The surface this nanobody covers is a β-strand, the loop leading into it and a neighbouring helix on a ribosomal subunit interface protein from Gammaproteobacteria. Every structure and outcome here is a computer prediction, with nothing measured.

Target sequence: MHIEIQSRDQPLDTALRAHIERRLGFALGRFSNRINRVEVTLSNLNGPRGGVDQHCQIRVAAGRLPTLVVEETAAELGAAIDRAVDRCGRNLARQVSRERNFSRDAWPVGDASSI

Starting nanobody: QVQLVESGGGLVQAGGSLRLSCAVSGRLDNINSFGWFRQAPGKEREFVATIRYSDDSTLYADSVKGRFTISRDTAKNMVFLQMNSLKIEDTALYYCAVMVRLPDASPSSKTYLTYWGQGTQVTVSS

Structure prediction before any mutation:
């Protein structure tokens, strides 16, 4: 599983990198044979009204599955990261389950033939 | 859940034209945009053009502006790429894509899926 991490507004220190890689390993490790690339982008969102300002985007390219993008915004960077990673794990699991069902029974025969 | 089938690729001389088509089928809830991407041998897949589902606004890569036009047929969920004034550098495998937004549990969370077609080859000869 290839992981790339970018930080647009702050330096990416070694401890933060290690934390992100560990969290991704726990959330996505069971799918590692399906995953081509995981791209993490960290940035600040400076709202004009002083809202939540830490942003984490995770993009998962996983073979023939749809490309998954999750974005989380939170007051704390660690929270944005942890929520984004957890949502990636949950959504990737759903896509793996749908692929199995969809690829076998793409259309009900009646519905497809009537259209 | 969603299938995309591209067609219209082929061999064309430089300066010529091709029209690519993409039939989008399956359950199409919460479509955000349609797009065309391309990948030449040995290169990463690159953006070509996109059209927003809600208002048909378009965006093009600088390399194709003025030569390519993305459009769609709203009644049939078909997406098109009209390619004019083709150059050798346009040679690539062209992919249709649809981006959907999944329902979110909170306003601070956004989840997108991009579905990809298998691609149609465009080859431009001198």
């Amino acid at each position: 599983m290839h992981i790339e991490i970018q930080s647009r507004d702050q330096p990416l220190d070694t401890a933060l990198r290690a934390h992100i890689e560990r969290r991704l390993g726990f959330a996505l490790g069971r799918f590692s044979n399906r995953i081509n690339r995981v791209e993490v982008t960290l940035s600040n969102l400076n709202g004009p009204r002083g809202g939540v300002d830490q942003h984490c985007q995770i993009r998962v390219a996983a073979g023939r599955l749809p490309t998954l993008v999750v974005e989380e915004t939170a007051a704390e960077l660690g929270a944005a990261i942890d929520r984004a990673v957890d949502r990636c794990g949950r959504n990737l699991a759903r896509q793996v389950s749908r692929e199995r069902n969809f690829s076998r029974d793409a259309w009900p025969v009646g519905d497809a033939s009537s259209i | 859940q969603v299938q995309l089938v591209e067609s219209g690729g082929g061999l064309v001389q430089a300066g010529g034209s091709l029209r690519l088509s993409c039939a989008v089928s399956g359950r199409l809830d919460n479509i955000n945009s349609f797009g065309w991407f391309r990948q030449a041998p040995g290169k990463e897949r690159e953006f070509v053009a996109t059209i927003r589902y809600s208002d048909d606004s378009t965006l093009y890569a600088d390399s194709v502006k003025g030569r390519f036009t993305i459009s769609r047929d709203t009644a049939k969920n078909m997406v098109f790429l009209q390619m004019n004034s083709l150059k050798i550098e346009d040679t690539a495998l062209y992919y249709c894509a649809v981006m959907v937004r999944l329902p979110d549990a909170s306003p601070s969370s956004k989840t997108y899926l991009t579905y990809w077609g298998q691609g149609t080859q465009v080859t431009v000869s001198s």

Numbering runs sequentially along each chain, not by an antibody scheme. Target residues are labelled as such, and all others are the binder's. At the start, the CDR3 loop pairs its backbone with the target strand through Ser108, Lys110, Tyr112 and Thr114. Each step makes swaps in the parent, the best design so far, and is compared with it.

Q: Is predicted binding enhanced by Gly26Leu with Thr111Leu?

A: No, greatly diminished, and the variant has no reliable pose. Gly26 in CDR1 makes no lasting target contact, while Thr111 in CDR3 hydrogen-bonds to target Arg87. Leucine cannot supply that bond, but losing a flexible glycine may also matter.

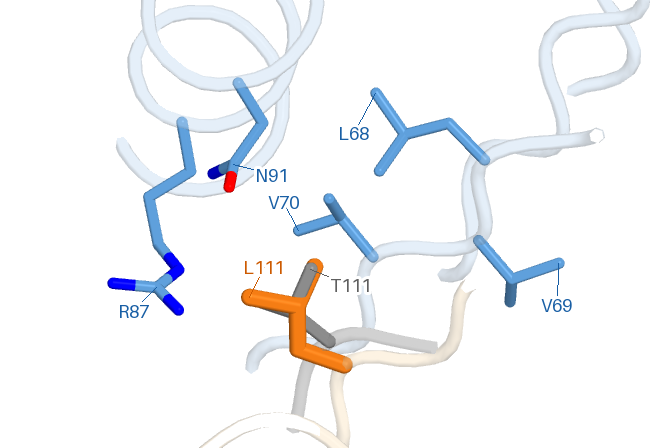
Thr111Leu, laid onto the parent's pose near target Val70, Arg87 and Asn91, with the old side chain gray, the new one orange and target residues blue. These views use one predicted model apiece and draw its polar contacts as dashes; the discussion ignores those that don't recur across predictions.

Q: Suppose Phe34Tyr and Met99Phe were present. Would the nanobody become a poorer binder?

A: No, it is predicted to be a better one, and becomes the parent. Neither position, in CDR1 and CDR3 respectively, steadily touches the target before or after. The pose shifts, and Lys110 gains a backbone hydrogen bond with target Arg87. The swaps may act indirectly by supporting CDR3, though their shares cannot be separated.

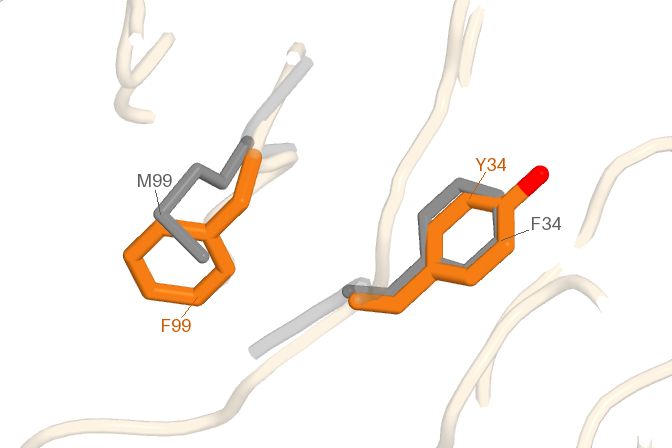
Met99Phe and Phe34Tyr, with no target residue close enough to draw.

Q: Are Lys110Leu and Leu113Tyr likely to make the binder stickier?

A: No, likely far less sticky, with no dependable pose. In the parent, Lys110 makes backbone hydrogen bonds with target Glu71 and Arg87, and Leu113 nestles against target Pro66, Leu68 and Gln95. Tyrosine may be too bulky there, or the lysine's charge may be missed near the acidic strand.

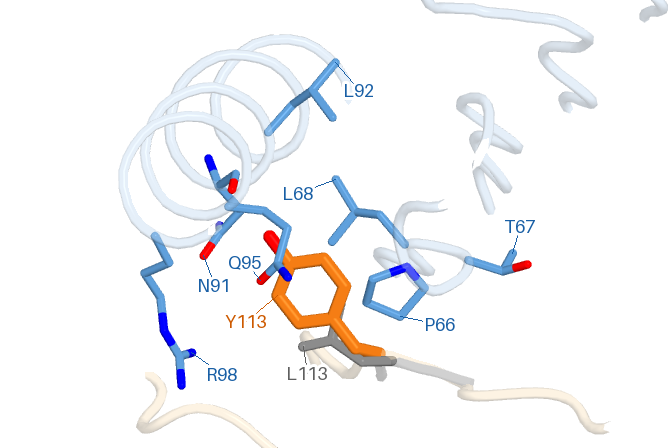
Leu113Tyr beside target Pro66, Leu68 and Gln95.

Q: Would a variant with Ser109Asp, Leu113Phe and Tyr115Glu outcompete the parent?

A: No, it is predicted to lose heavily, and no convincing pose emerges. Ser109 hydrogen-bonds to target Glu72, which could repel an aspartate. Phenylalanine changes the shape of the Leu113 contact, and glutamate removes the ring that Tyr115 rests on target Pro66. Any of these could be responsible.

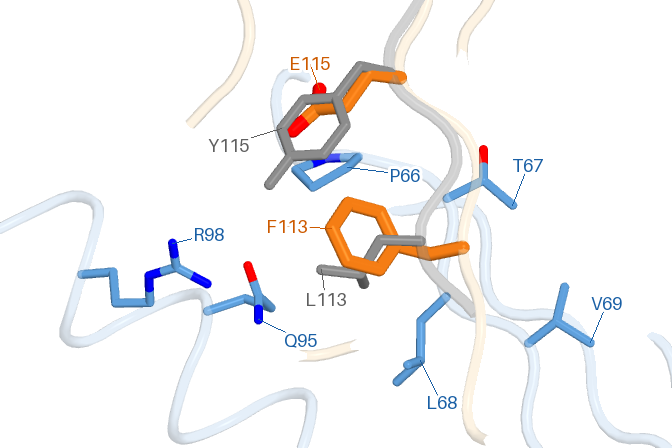
Leu113Phe and Tyr115Glu, laid onto the parent's pose near target Pro66, Leu68 and Gln95.

Q: Does Leu113Asn enhance predicted binding?

A: No, it sharply diminishes it and leaves the pose uncertain. This lone swap puts a polar amide where leucine lies against target Pro66, Leu68 and Gln95. Since the size is similar, the site appears to depend on leucine's hydrophobic surface and shape.

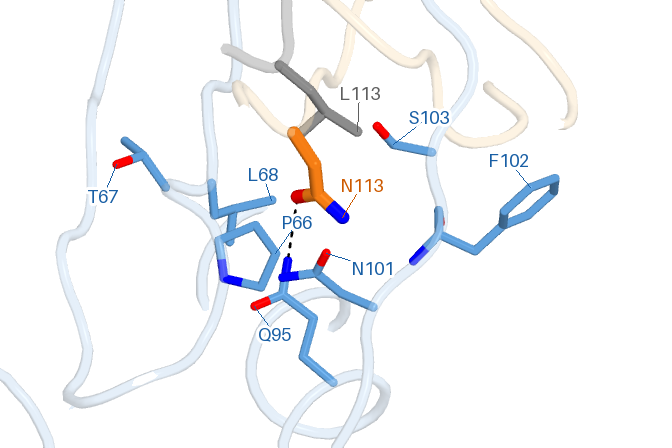
Leu113Asn with target Pro66, Leu68 and Gln95.

Q: Suppose Tyr115Trp were present. Would binding be poorer?

A: Yes, the prediction is for a poorer binder. Tryptophan rests on target Pro66 as tyrosine does, but the pose moves and the backbone bond between Lys110 and target Arg87 disappears. The larger ring may nudge the loop into a less favorable position.

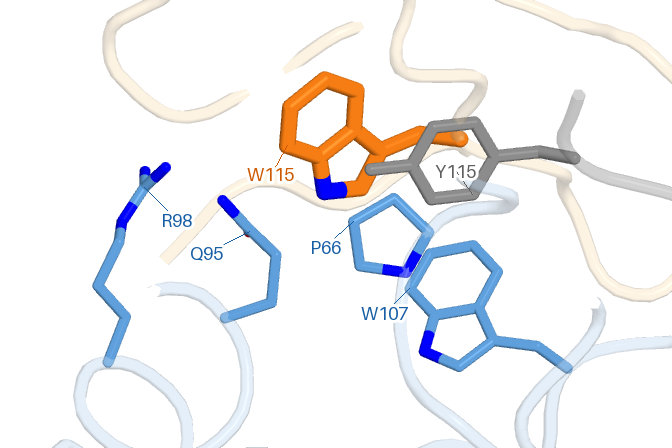
Tyr115Trp near target Pro66, Gln95 and Arg98.

Q: Is Ser108Arg with Leu113Asn likely to make the binder stickier?

A: No, likely much less sticky, without a trustworthy pose. In the parent, Ser108 pairs backbones with target Thr73 and lies against it. Leu113Asn alone already disrupts the modelled complex, so all this shows of arginine is that it offers no rescue.

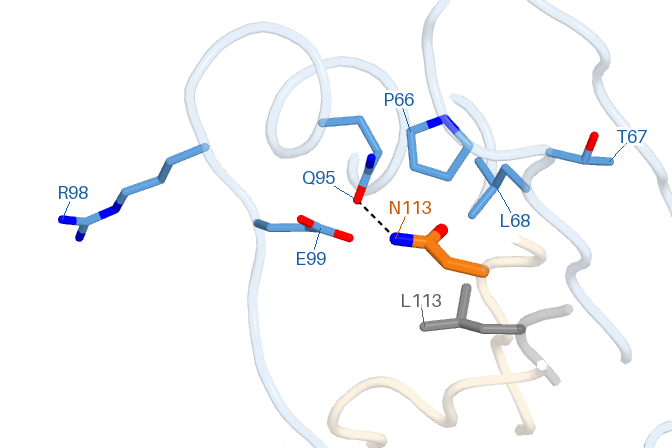
Leu113Asn near target Pro66, Leu68 and Gln95.

Q: Would the Ser109Asp and Tyr112Phe variant outcompete the parent?

A: No, it is expected to lose by a wide margin, and its placement is unreliable. Tyr112 meets target Val69 through backbone pairing and packing, both of which phenylalanine could in principle keep. Suspicion falls more on Asp109, whose charge would face target Glu72, though neither swap is tested alone.

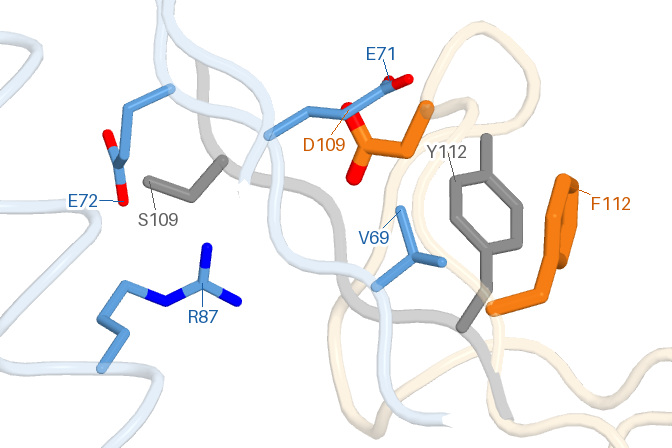
Tyr112Phe and Ser109Asp, laid onto the parent's pose near target Val69, Glu72 and Arg87.

Q: Is predicted binding enhanced by Thr114Val?

A: Yes, enhanced, and this is the new parent. Valine keeps the backbone bond to target Thr67 while trading a hydroxyl for a methyl, which may suit the paired strand. The contacts do not explain the gain: as the pose shifts, Lys110 loses its bond with target Arg87, Tyr112 stops packing on target Val69, and framework Glu44 approaches the like-charged target Glu39.

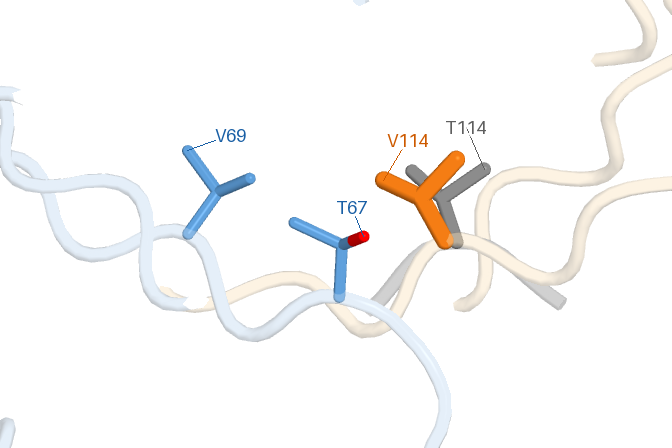
Thr114Val beside target Thr67 and Val69.

Q: Suppose Thr50Trp and Arg52Trp were present. Would the nanobody bind more poorly?

A: Yes, far more poorly in the prediction. These CDR2 positions have no stable target contact in either form. The shifted pose even adds packing of Tyr112 on target Val69 and Val114 on target Thr67, so contacts do not account for the loss. The big rings may crowd the nanobody's own loops.

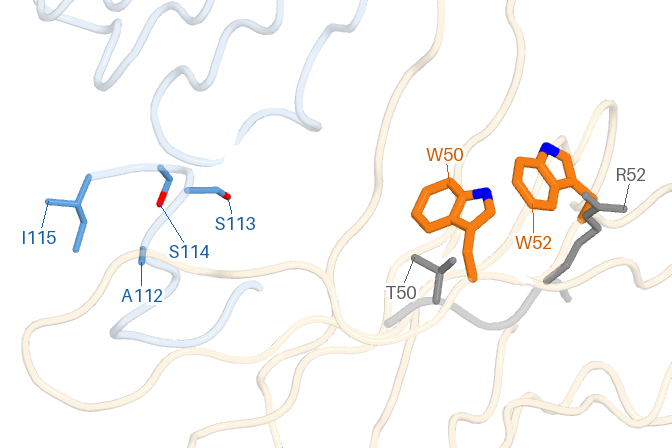
Arg52Trp and Thr50Trp near target residues Ala112 to Ile115.

Q: Is Thr50Ile likely to make the binder stickier?

A: No, likely far less sticky. Neither side chain holds on to the target, and the pose shift actually parts Glu44 from target Glu39, which ought to help. Threonine's small size or hydroxyl may matter within the nanobody itself.

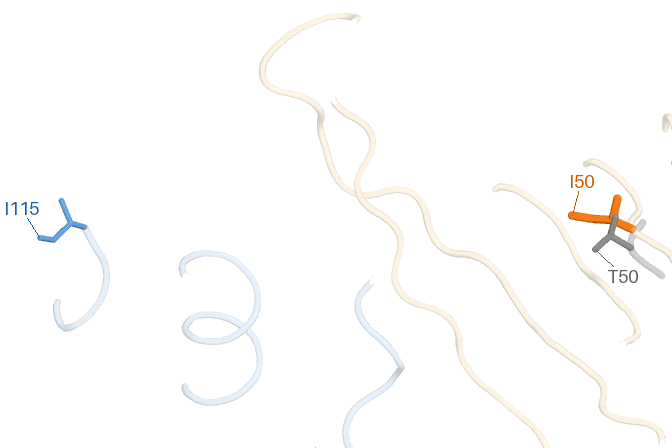
Thr50Ile near target Ile115.

Q: Would Ser109Gly with Thr111Leu outcompete the parent?

A: No, plausibly it would lose in this prediction. Gly109 gives up serine's hydrogen bond to target Glu72 and only grazes target Arg87. Leu111 trades a hydrogen bond to target Arg87 for packing on target Asn91. In the shifted pose, Ser108 bonds to target Glu72 and Arg83 and Tyr112 settles on target Val69, apparently without making up for the lost hydroxyls.

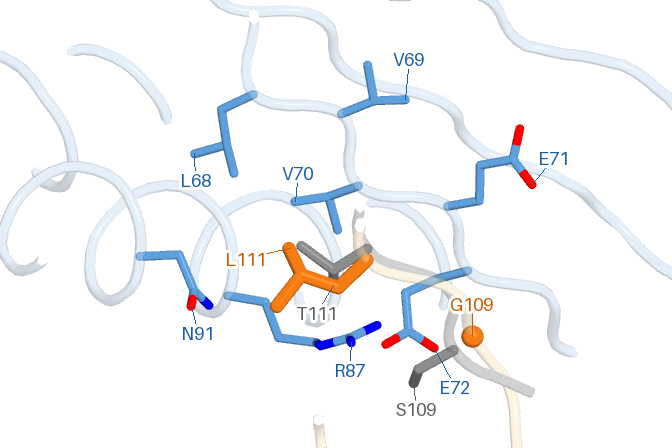
Thr111Leu and Ser109Gly with target Glu72, Arg87 and Asn91.

Q: Do Asn32Gln and Tyr115Thr enhance predicted binding?

A: No, they diminish it. Position 32 in CDR1 has no steady target contact either way. Thr115 scarcely reaches target Pro66, and Leu113 also slips off that proline as the pose moves. The missing ring is the likelier cause, although the swaps come together.

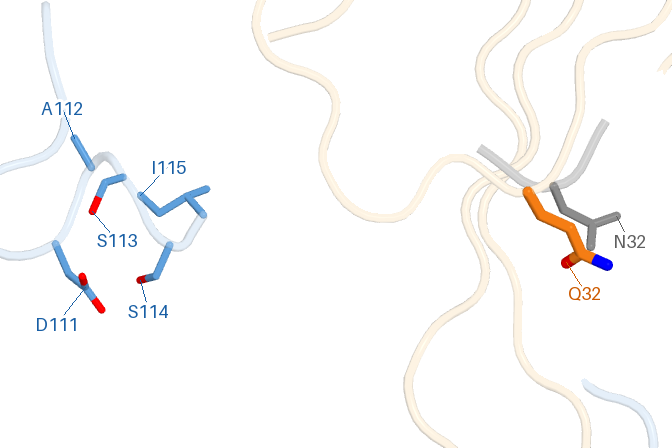
Asn32Gln near target residues Asp111 to Ile115.

Q: Suppose Arg52Lys, Ala105Ser and Ser108Ala were present. Would this be a poorer binder?

A: No, a better one by prediction, and it becomes the parent. Position 52 still lacks a steady target contact, and position 105 in CDR3 still just brushes target Arg87. Ala108 keeps the backbone bond to target Thr73 but no longer packs against it. Asp104 gains a salt bridge with target Arg94, a plausible source of the improvement that cannot be assigned to any one swap.

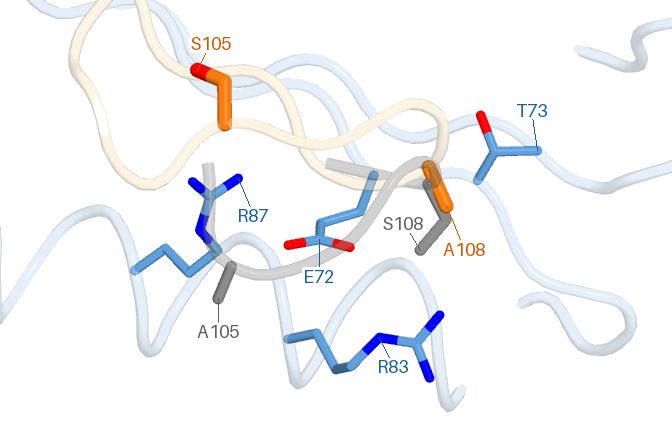
Ser108Ala and Ala105Ser near target Thr73, Arg83 and Arg87.

Q: Are Asn32Asp, Arg101Leu and Ala108Ser likely to make the binder stickier?

A: No, likely about unchanged, so the parent stays. Positions 32 and 101 make no lasting target contact before or after, and Ser108 keeps the backbone bond to target Thr73. The pose shifts, and Ser109 exchanges packing on target Arg87 for a hydrogen bond to it, perhaps an even trade.

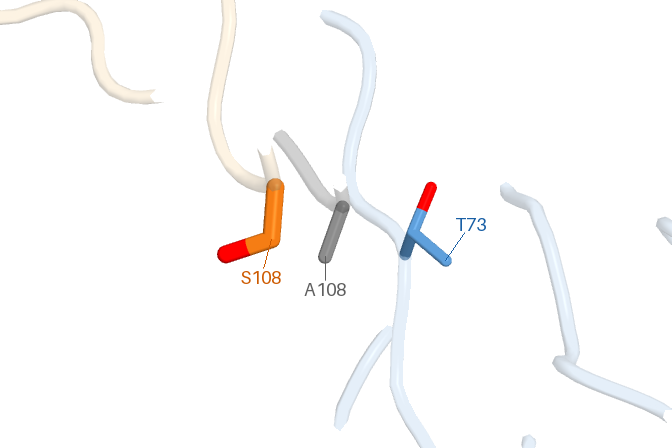
Ala108Ser beside target Thr73.

Q: Which design comes out best overall?

A: The one carrying Phe34Tyr, Arg52Lys, Met99Phe, Ala105Ser, Ser108Ala and Thr114Val. It is predicted to bind far better than the start, with a confidently modelled interface.

Final sequence: QVQLVESGGGLVQAGGSLRLSCAVSGRLDNINSYGWFRQAPGKEREFVATIKYSDDSTLYADSVKGRFTISRDTAKNMVFLQMNSLKIEDTALYYCAVFVRLPDSSPASKTYLVYWGQGTQVTVSS

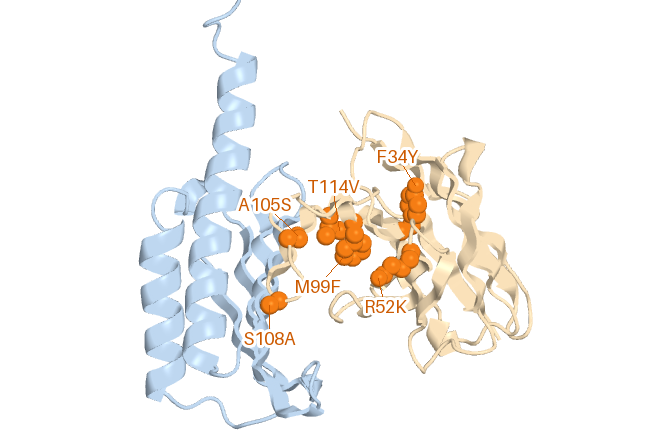
The final complex, with the target pale blue, the binder pale orange and side chains that differ from the start as orange spheres.

Q: What does this target want from a binder?

A: The predictions favor a CDR3 strand whose positions 108, 110, 112 and 114 pair backbones with target Thr73, Glu71, Val69 and Thr67. Alanine or serine serves at 108, and valine beats threonine at 114. They favor leucine at 113 against target Pro66, Leu68 and Gln95, tyrosine at 115 on the same proline, and small hydroxyl side chains at 109 and 111 for target Glu72 and Arg87. In the final model, Asp104 also forms salt bridges with target Arg87 and Arg94, framework Glu44 forms one with target Arg37, and Trp116 hydrogen-bonds to target Thr67.

The predictions disfavor asparagine at 113, tryptophan at 115 and larger hydrophobic residues at 50, even though that position has no steady target contact. Aromatics at 113, aspartate at 109 and loss of the ring at 115 also look risky, but these appear only alongside other swaps.